Designing a nanobody against a nuclear transport factor 2 family protein

The target was a nuclear transport factor 2 family protein from Sphingomonadales, with this sequence: MRSPDEEAALAVVDRMKEGWQKLDGDLILSLFHDDAVMQSMMKEPYRGKAEIKAMLDGFFAIATAVRMEVLNRRVEGNVVTLERRDHFTARGKSGILPAVGIFEVEDGLIRTWREYYDWGMYERQIAD

The starting binder was a nanobody, numbered sequentially along its chain: QVQLQESGGGLVQAGGSLRLSCAASGRTDNIVIMGWYRQAPGKERELVATIDDDGTTDYADSVRGRFTIARDNAKNTVYLQMNSLNPEDTAVYYCNAFKWDPDYLDFERYWGQGTQVTVSS

Predicted starting complex, target first:
């Protein structure tokens, strides 16, 4: 019993997961509005596609594997909540990062994406 | 670690032009995007224009066709040519730099102090 907006929002987030797991920065970037905001909530936001692209380029320069283990996937209106454990290999080190993402989707593209996780946990797993 | 020095603001009549400059100094390696934001009284800071290190530009809809951003990578300087100014362009304009930090494996954002642009009718 999902609305068309809910179906579209879920489809976008499913494609986002696909892009990350394929390490496909172009696919990921295509899913954002030109003026989208993406933020890890302990950091300043990335505003617009140029900054988001720079972030993707930086991460994929060091990452060789990503698998998103989805624990909870909820939608209400244009908002998707995705709780996951992200399994990654970066700088030759493998780790797991629990995270919750809040995606606000408009016209089939992400307008905002807020990420809640422990940055220190990620940082310690890729250190050295 | 990065200092941004803005210049070129001022008072101009509607229909006029101004050119803003922003020079980056300090540890300027790995600055991948430079740009301009603006903030009018009582409003939130908004993006005006960006340019990355390969020359790709982006503009807010409100300035597209009137403003041009350019970057001199050798000097770590960005310029904003503002033509056909109208009173709604009145704001403090802030230079912004977006830098990759390989020591922290993350990005850092730097802001200038701002330069006032005032467009009289």
């Amino acid at each position: 019993m999902r609305s068309p907006d809910e179906e579209a929002a879920l489809a976008v987030v499913d494609r986002m997961k696909e892009g990350w797991q394929k390490l496909d920065g172009d696919l990921i970037l295509s899913l954002f509005h030109d003026d989208a905001v993406m933020q890890s909530m302990m950091k300043e936001p990335y505003r617009g596609k140029a900054e988001i692209k720079a972030m993707l380029d930086g991460f994929f320069a060091i990452a060789t594997a990503v698998r998103m283990e989805v624990l909870n996937r909820r939608v209400e209106g244009n908002v998707v909540t995705l709780e996951r454990r992200d399994h990654f290999t970066a700088r030759g080190k493998s780790g797991i990062l629990p995270a919750v993402g809040i995606f606000e989707v408009e016209d089939g593209l992400i307008r905002t994406w807020r990420e809640y996780y422990d940055w220190g946990m990620y940082e310690r797993q890729i250190a050295d | 670690q990065v200092q941004l020095q803005e210049s070129g603001g001022g008072l101009v009549q509607a229909g006029g032009s101004l050119r803003l400059s922003c020079a980056a100094s300090g540890r300027t390696d790995n600055i991948v995007i430079m740009g301009w934001y603006r903030q009018a009284p009582g409003k939130e800071r908004e993006l005006v224009a960006t340019i990355d290190d390969d020359g790709t530009t982006d503009y807010a809809d409100s300035v597209r066709g009137r403003f041009t951003i350019a970057r001199d990578n050798a000097k770590n300087t960005v310029y904003l040519q503002m033509n056909s100014l109208n009173p709604e362009d009145t704001a403090v304009y802030y230079c912004n730099a977006f830098k990759w930090d390989p020591d922290y494996l993350d990005f850092e954002r730097y802001w200038g102090q701002g330069t006032q642009v005032t467009v009289s009718s």

However plausible they sound, the structures and binding effects described here were computed, and none was measured.

The first variant was Y104I, in the binder's CDR3 loop, where the tyrosine only grazed the target's W119 and E123. It was predicted to associate with the target about as readily as the starting design, which remained the working design. Isoleucine grazed the same residues, so the aromatic ring and its hydroxyl seemed to be contributing little in this setting.

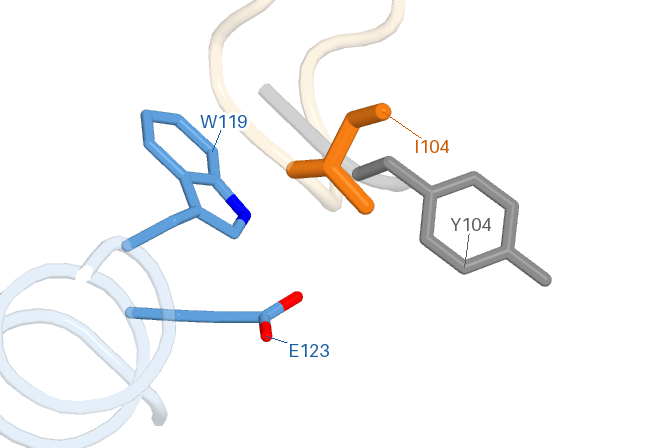
Y104I beside the target's W119 and E123, with the old side chain in gray, the new one in orange and target residues in blue. Each close-up shows one of several predicted models, with close polar atoms joined by dashes; the discussion ignores those that don't recur across predictions.

Next came F98L, also in CDR3, where the phenylalanine rested against the target's Y46, E51 and A54. This variant was predicted to bind better, and it became the working design. Leucine kept Y46 and E51 but no longer packed on A54. Elsewhere, the backbone of binder P102 gained a hydrogen bond to target R91, and framework residue W111 gained one to target E44. The smaller side chain may have let the surrounding binder settle more closely.

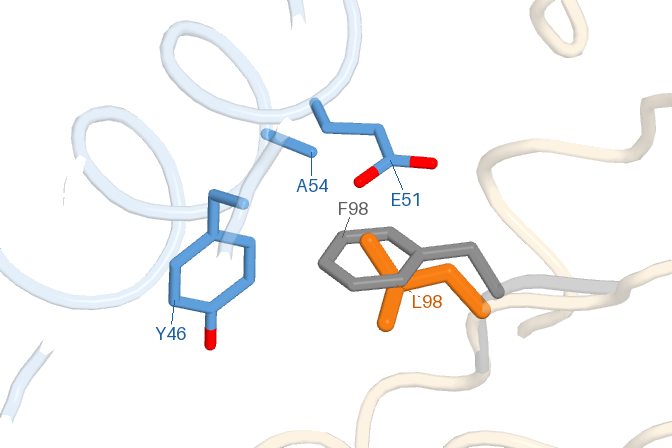
F98L with the target's Y46, E51 and A54.

R109I replaced a CDR3 arginine that packed on the target's E44, formed salt bridges with E44 and E51, and hydrogen-bonded to the backbone of P45. In terms of predicted binding, it made the binder inferior to the working design and was dropped. The binder adopted a different pose, with isoleucine against target Y46. A hydrocarbon side chain can neither pair with glutamates nor donate a hydrogen bond, so the substitution probably removed an anchor.

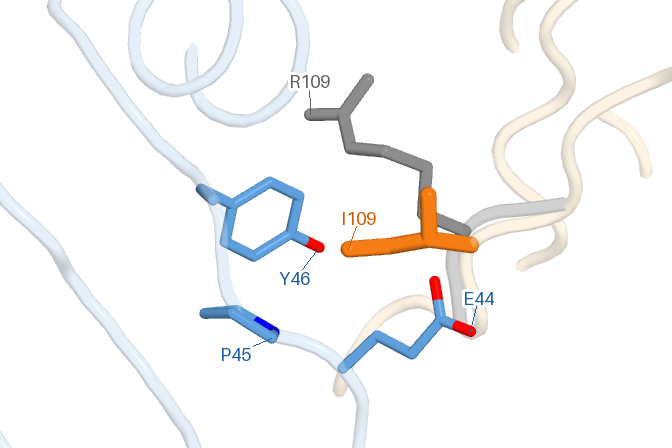
R109I near the target's E44, P45 and Y46, with the old binder laid onto the new pose.

F107L changed a CDR3 phenylalanine lying on a hydrophobic patch formed by the target's Y46, A54 and M55. The variant was expected to associate far more readily than the working design, and it took over that role. Leucine covered the same patch, and the gains appeared nearby. Binder W100 now packed on target F59, while binder Y104 hydrogen-bonded to target E123 and, through its backbone, to Y122. The likely reading was that the rigid ring had been too bulky for the rest of the loop to seat well.

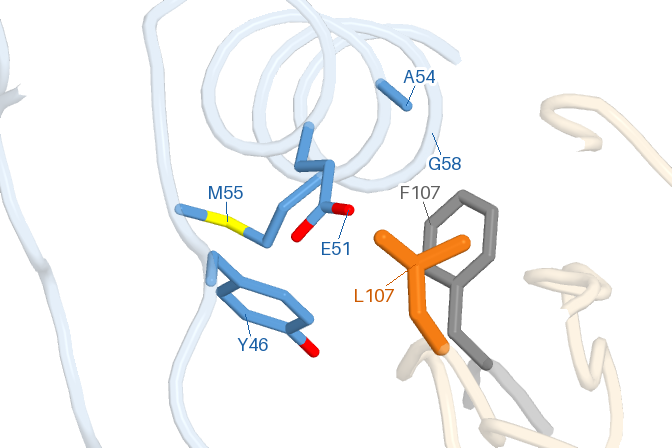
F107L among the target's Y46, E51, A54, M55 and G58.

Then came D103E+Y104I, both in CDR3. The aspartate lay at the fringe of the target's R91 and I126, while the tyrosine by now packed on W119 and E123 in addition to making its hydrogen bonds. The pair bound better in the prediction, and both substitutions entered the working design. E103 stayed peripheral. I104 kept the packing on target W119 and the backbone bond to Y122, but gave up E123. A compact hydrophobic group may have suited the tryptophan in this version of the loop, but the contacts did not explain the gain, and neither substitution could take the credit alone.

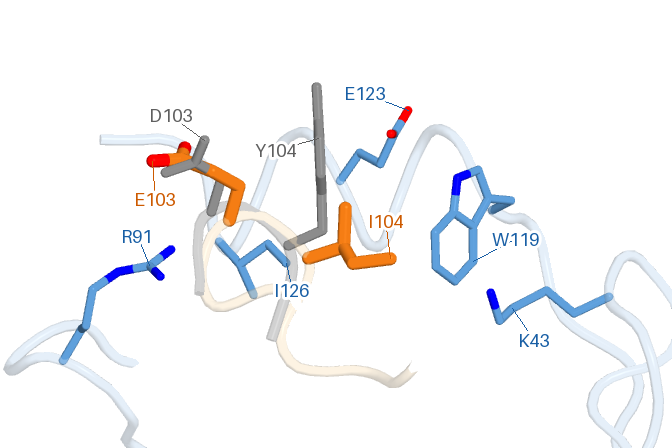
D103E+Y104I with the target's K43, R91, W119, E123 and I126.

I33V+D58E moved to the other loops. I33, in CDR1, packed on the target's helical residues A50, E51 and A54, and D58, in CDR2, just brushed A50. For predicted binding, the variant was on par with the working design, which was retained. The shorter valine made only faint contact with the helix, whereas the longer glutamate packed on target K49 and A50 and hydrogen-bonded to the A50 backbone. A small loss and a small gain may have cancelled, or neither may have mattered much.

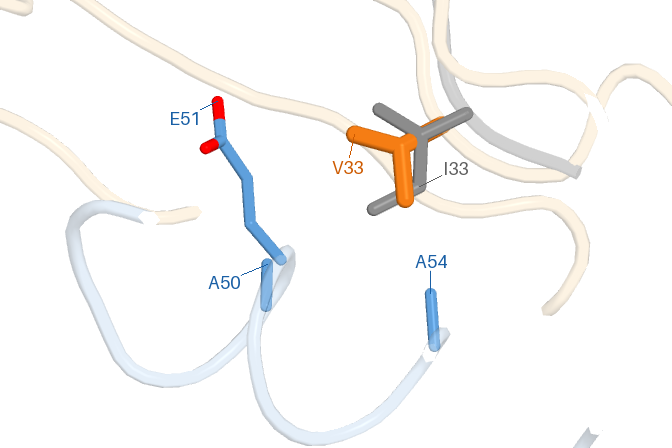
The I33V substitution facing the target's A50, E51 and A54.

D58E+E103D lengthened the binder's acidic residue near target A50 and shortened the one at the edge of R91 and I126. This variant was computed to associate as readily as the working design and was not adopted. E58 hardly reached A50, and D103 only skimmed I126. Both positions seemed too peripheral for one methylene group to matter. That hinted, without proving it, that Y104I had been the more useful half of the earlier pair.

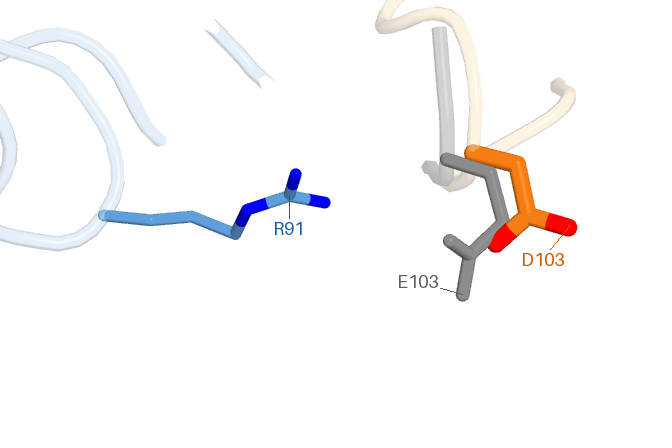
The E103D substitution near the target's R91.

N96F+I104S altered two CDR3 residues. The asparagine made slight contact with target E51, and the isoleucine packed on W119 while its backbone bonded to Y122. The variant was predicted to bind worse and was set aside. F96 found no stable partner, and S104 traded the isoleucine's contacts for a backbone hydrogen bond to target K43.

The changes spread across the interface. Binder D54 gained a salt bridge to target K53, W100 moved from target F59 to M55, and the L105 backbone bonded to target Y46. Meanwhile, binder I33 lost target A54, and framework Y37 lost its hydrogen bond to target E51. Serine may have been too small and polar to hold the loop against W119, though the added bulk at position 96 could also have been responsible.

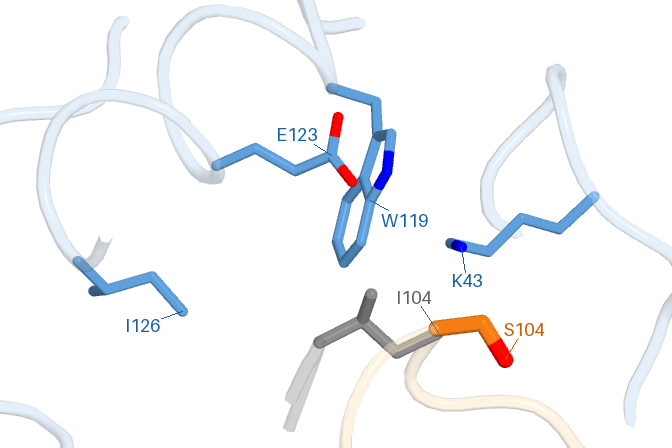
The I104S substitution with the target's K43, W119, E123 and I126.

I33R+D106E replaced the CDR1 isoleucine on the target's A50, E51 and A54, along with a CDR3 aspartate that packed on target K43 and hydrogen-bonded to Y46. In terms of expected binding, the result was far inferior to the working design, which stood. R33 formed a salt bridge with E51 but lost both alanines. E106 kept the aspartate's contacts and added target W119, yet the backbone of neighboring L107 lost a hydrogen bond it had been making to target K43. Either a long, charged residue fitted the helix poorly or the longer acid displaced the loop, and possibly both.

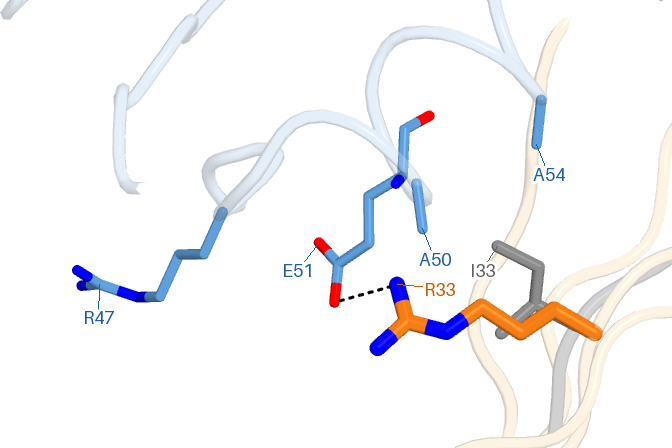
The I33R substitution beside the target's R47, A50, E51 and A54.

L105R changed a CDR3 leucine nestled against the target's I62, R91 and I126. The variant was predicted to associate less readily than the working design and was not kept. Arginine reached target D128 for a salt bridge and still packed on R91 and I126, but it left I62 and brought its positive charge close to that of R91. Binder D106 gained packing on target W119, while W100 lost target F59, P102 lost its bond to R91, and I104 lost W119. Repulsion and poorer hydrophobic packing probably outweighed the new ion pair.

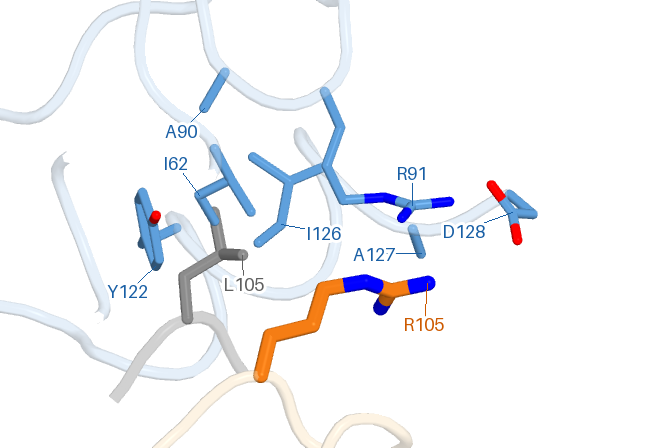
L105R among the target's I62, A90, R91, Y122, I126, A127 and D128.

L107F put phenylalanine back in place of the leucine that packed on the target's Y46, A54 and M55 and bonded through its backbone to K43. This variant bound worse in the model, so leucine stayed. The ring occupied the same patch, but the K43 bond disappeared, as did the contact of binder W100 with target F59 and the backbone bond from I104 to target Y122. Extra packing by binder D106 and R109 apparently did not compensate. This mirrored the earlier swap and supported the idea that size at position 107 governed how the whole loop sat.

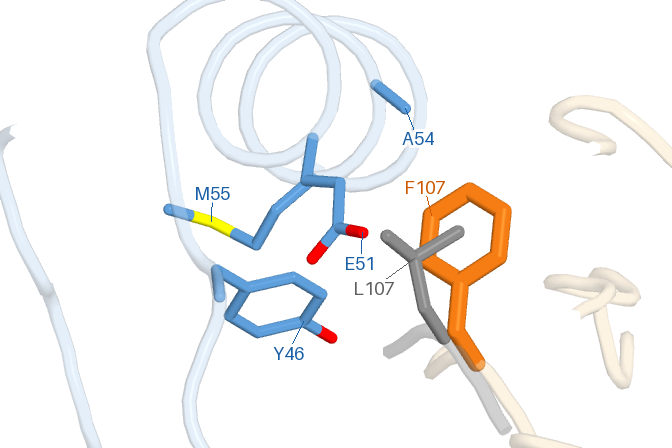
L107F with the target's Y46, E51, A54 and M55.

V32S+R109F combined a change to a CDR1 valine that scarcely met target A54 with a change to the arginine bonded to E44, E51 and the P45 backbone. For predicted binding, the pair was inferior to the working design and was discarded. Serine remained marginal, while phenylalanine packed on target E44 and Y46 without any of the polar bonds. Losing the arginine was the likelier cause, given the R109I result, although V32S was never tested separately.

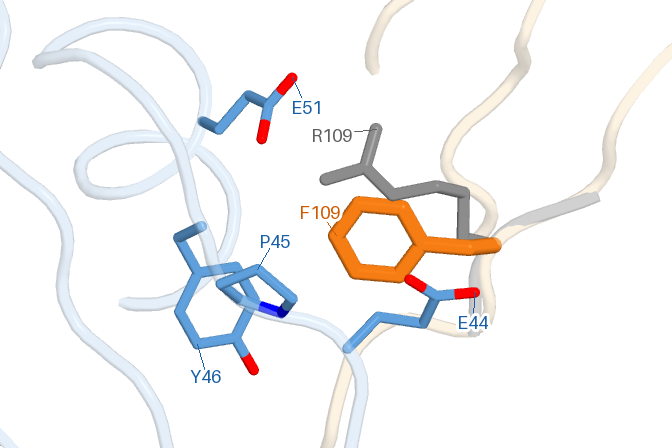
The R109F substitution beside the target's E44, P45, Y46 and E51.

I33K+L107F changed both the binder's isoleucine on target A50, E51 and A54 and its leucine on Y46, A54 and M55. The variant was expected to associate far less readily than the working design and went no further. No reliable binding arrangement emerged, so there were no new contacts to interpret. Because L107F alone had done less damage, lysine at position 33 probably added to the loss, in keeping with the result for the variant carrying arginine there.

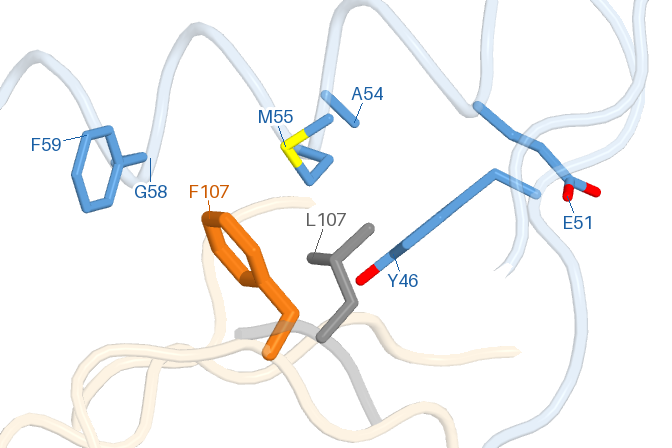
The L107F substitution with the target's Y46, E51, A54, M55, G58 and F59.

D58E was then tried alone, at the CDR2 aspartate that lightly touched target A50. It was predicted to bind about equally well, and the working design was unchanged. Glutamate packed on A50, but a little more contact at the rim apparently counted for little. Its neutrality here also suggested that I33V and E103D, its earlier partners, had each been tolerated.

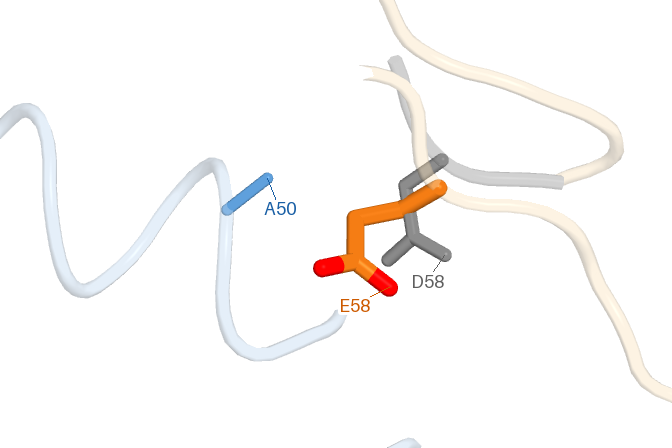
D58E next to the target's A50.

R109M again replaced the binder's arginine, with its salt bridges to target E44 and E51 and its hydrogen bond to the P45 backbone. In terms of predicted binding, it made the binder far inferior to the working design and was rejected. In an altered pose, methionine lay on the target's Y46, A54 and M55, the patch L107 had occupied. A long, flexible side chain was evidently not enough, which pointed to the arginine's charge and hydrogen bonding as what held the loop in register.

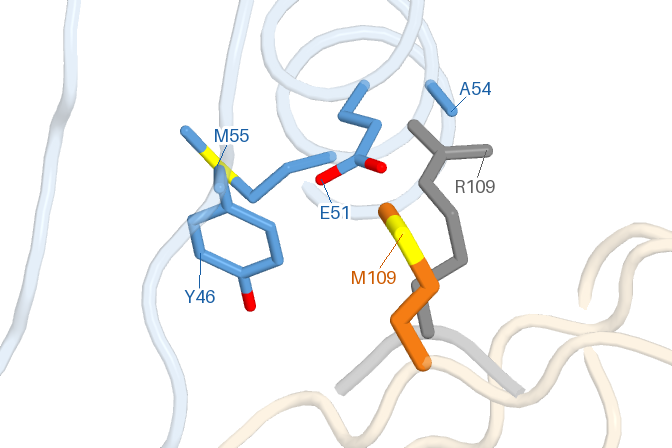
R109M with the target's Y46, E51, A54 and M55, with the old binder laid onto the new pose.

The best design overall carried F98L+D103E+Y104I+F107L. It was predicted to bind far better than the starting nanobody, through a confidently modelled interface, and its sequence was: QVQLQESGGGLVQAGGSLRLSCAASGRTDNIVIMGWYRQAPGKERELVATIDDDGTTDYADSVRGRFTIARDNAKNTVYLQMNSLNPEDTAVYYCNALKWDPEILDLERYWGQGTQVTVSS

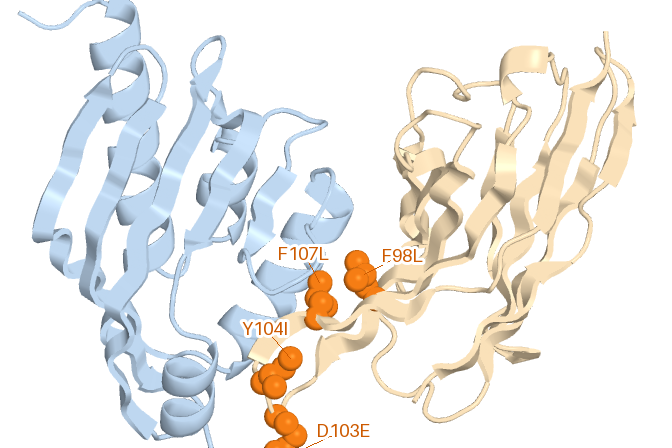
The whole final complex, with the target in pale blue, the binder in pale orange and side chains that differ from the start as orange spheres.

For this target, the predictions favored an interface carried mainly by CDR3, with medium-sized aliphatic side chains and a charged anchor. That anchor was the binder's R109, engaging target E44, E51 and the P45 backbone. Leucine was preferred over phenylalanine at binder position 107, on the target's Y46, A54 and M55, and at position 98, against E51. Leucine also suited position 105, by target I62, R91 and I126, and isoleucine fitted at 104, by W119, though its advantage over tyrosine was never isolated.

Around these, the favored design kept W100 on target G58, F59 and I62, D106 by target K43 and Y46, and framework Y37 and W111 bonded to target E51 and E44, respectively. A small branched hydrophobic residue suited binder position 33, while 58 and 103 accepted either acid. The predictions argued against hydrophobic replacements at 109, phenylalanine at 98 or 107, arginine at 105 and, less certainly, long basic residues at 33 or serine at 104. They did not reward a new salt bridge when the surrounding fit was disturbed.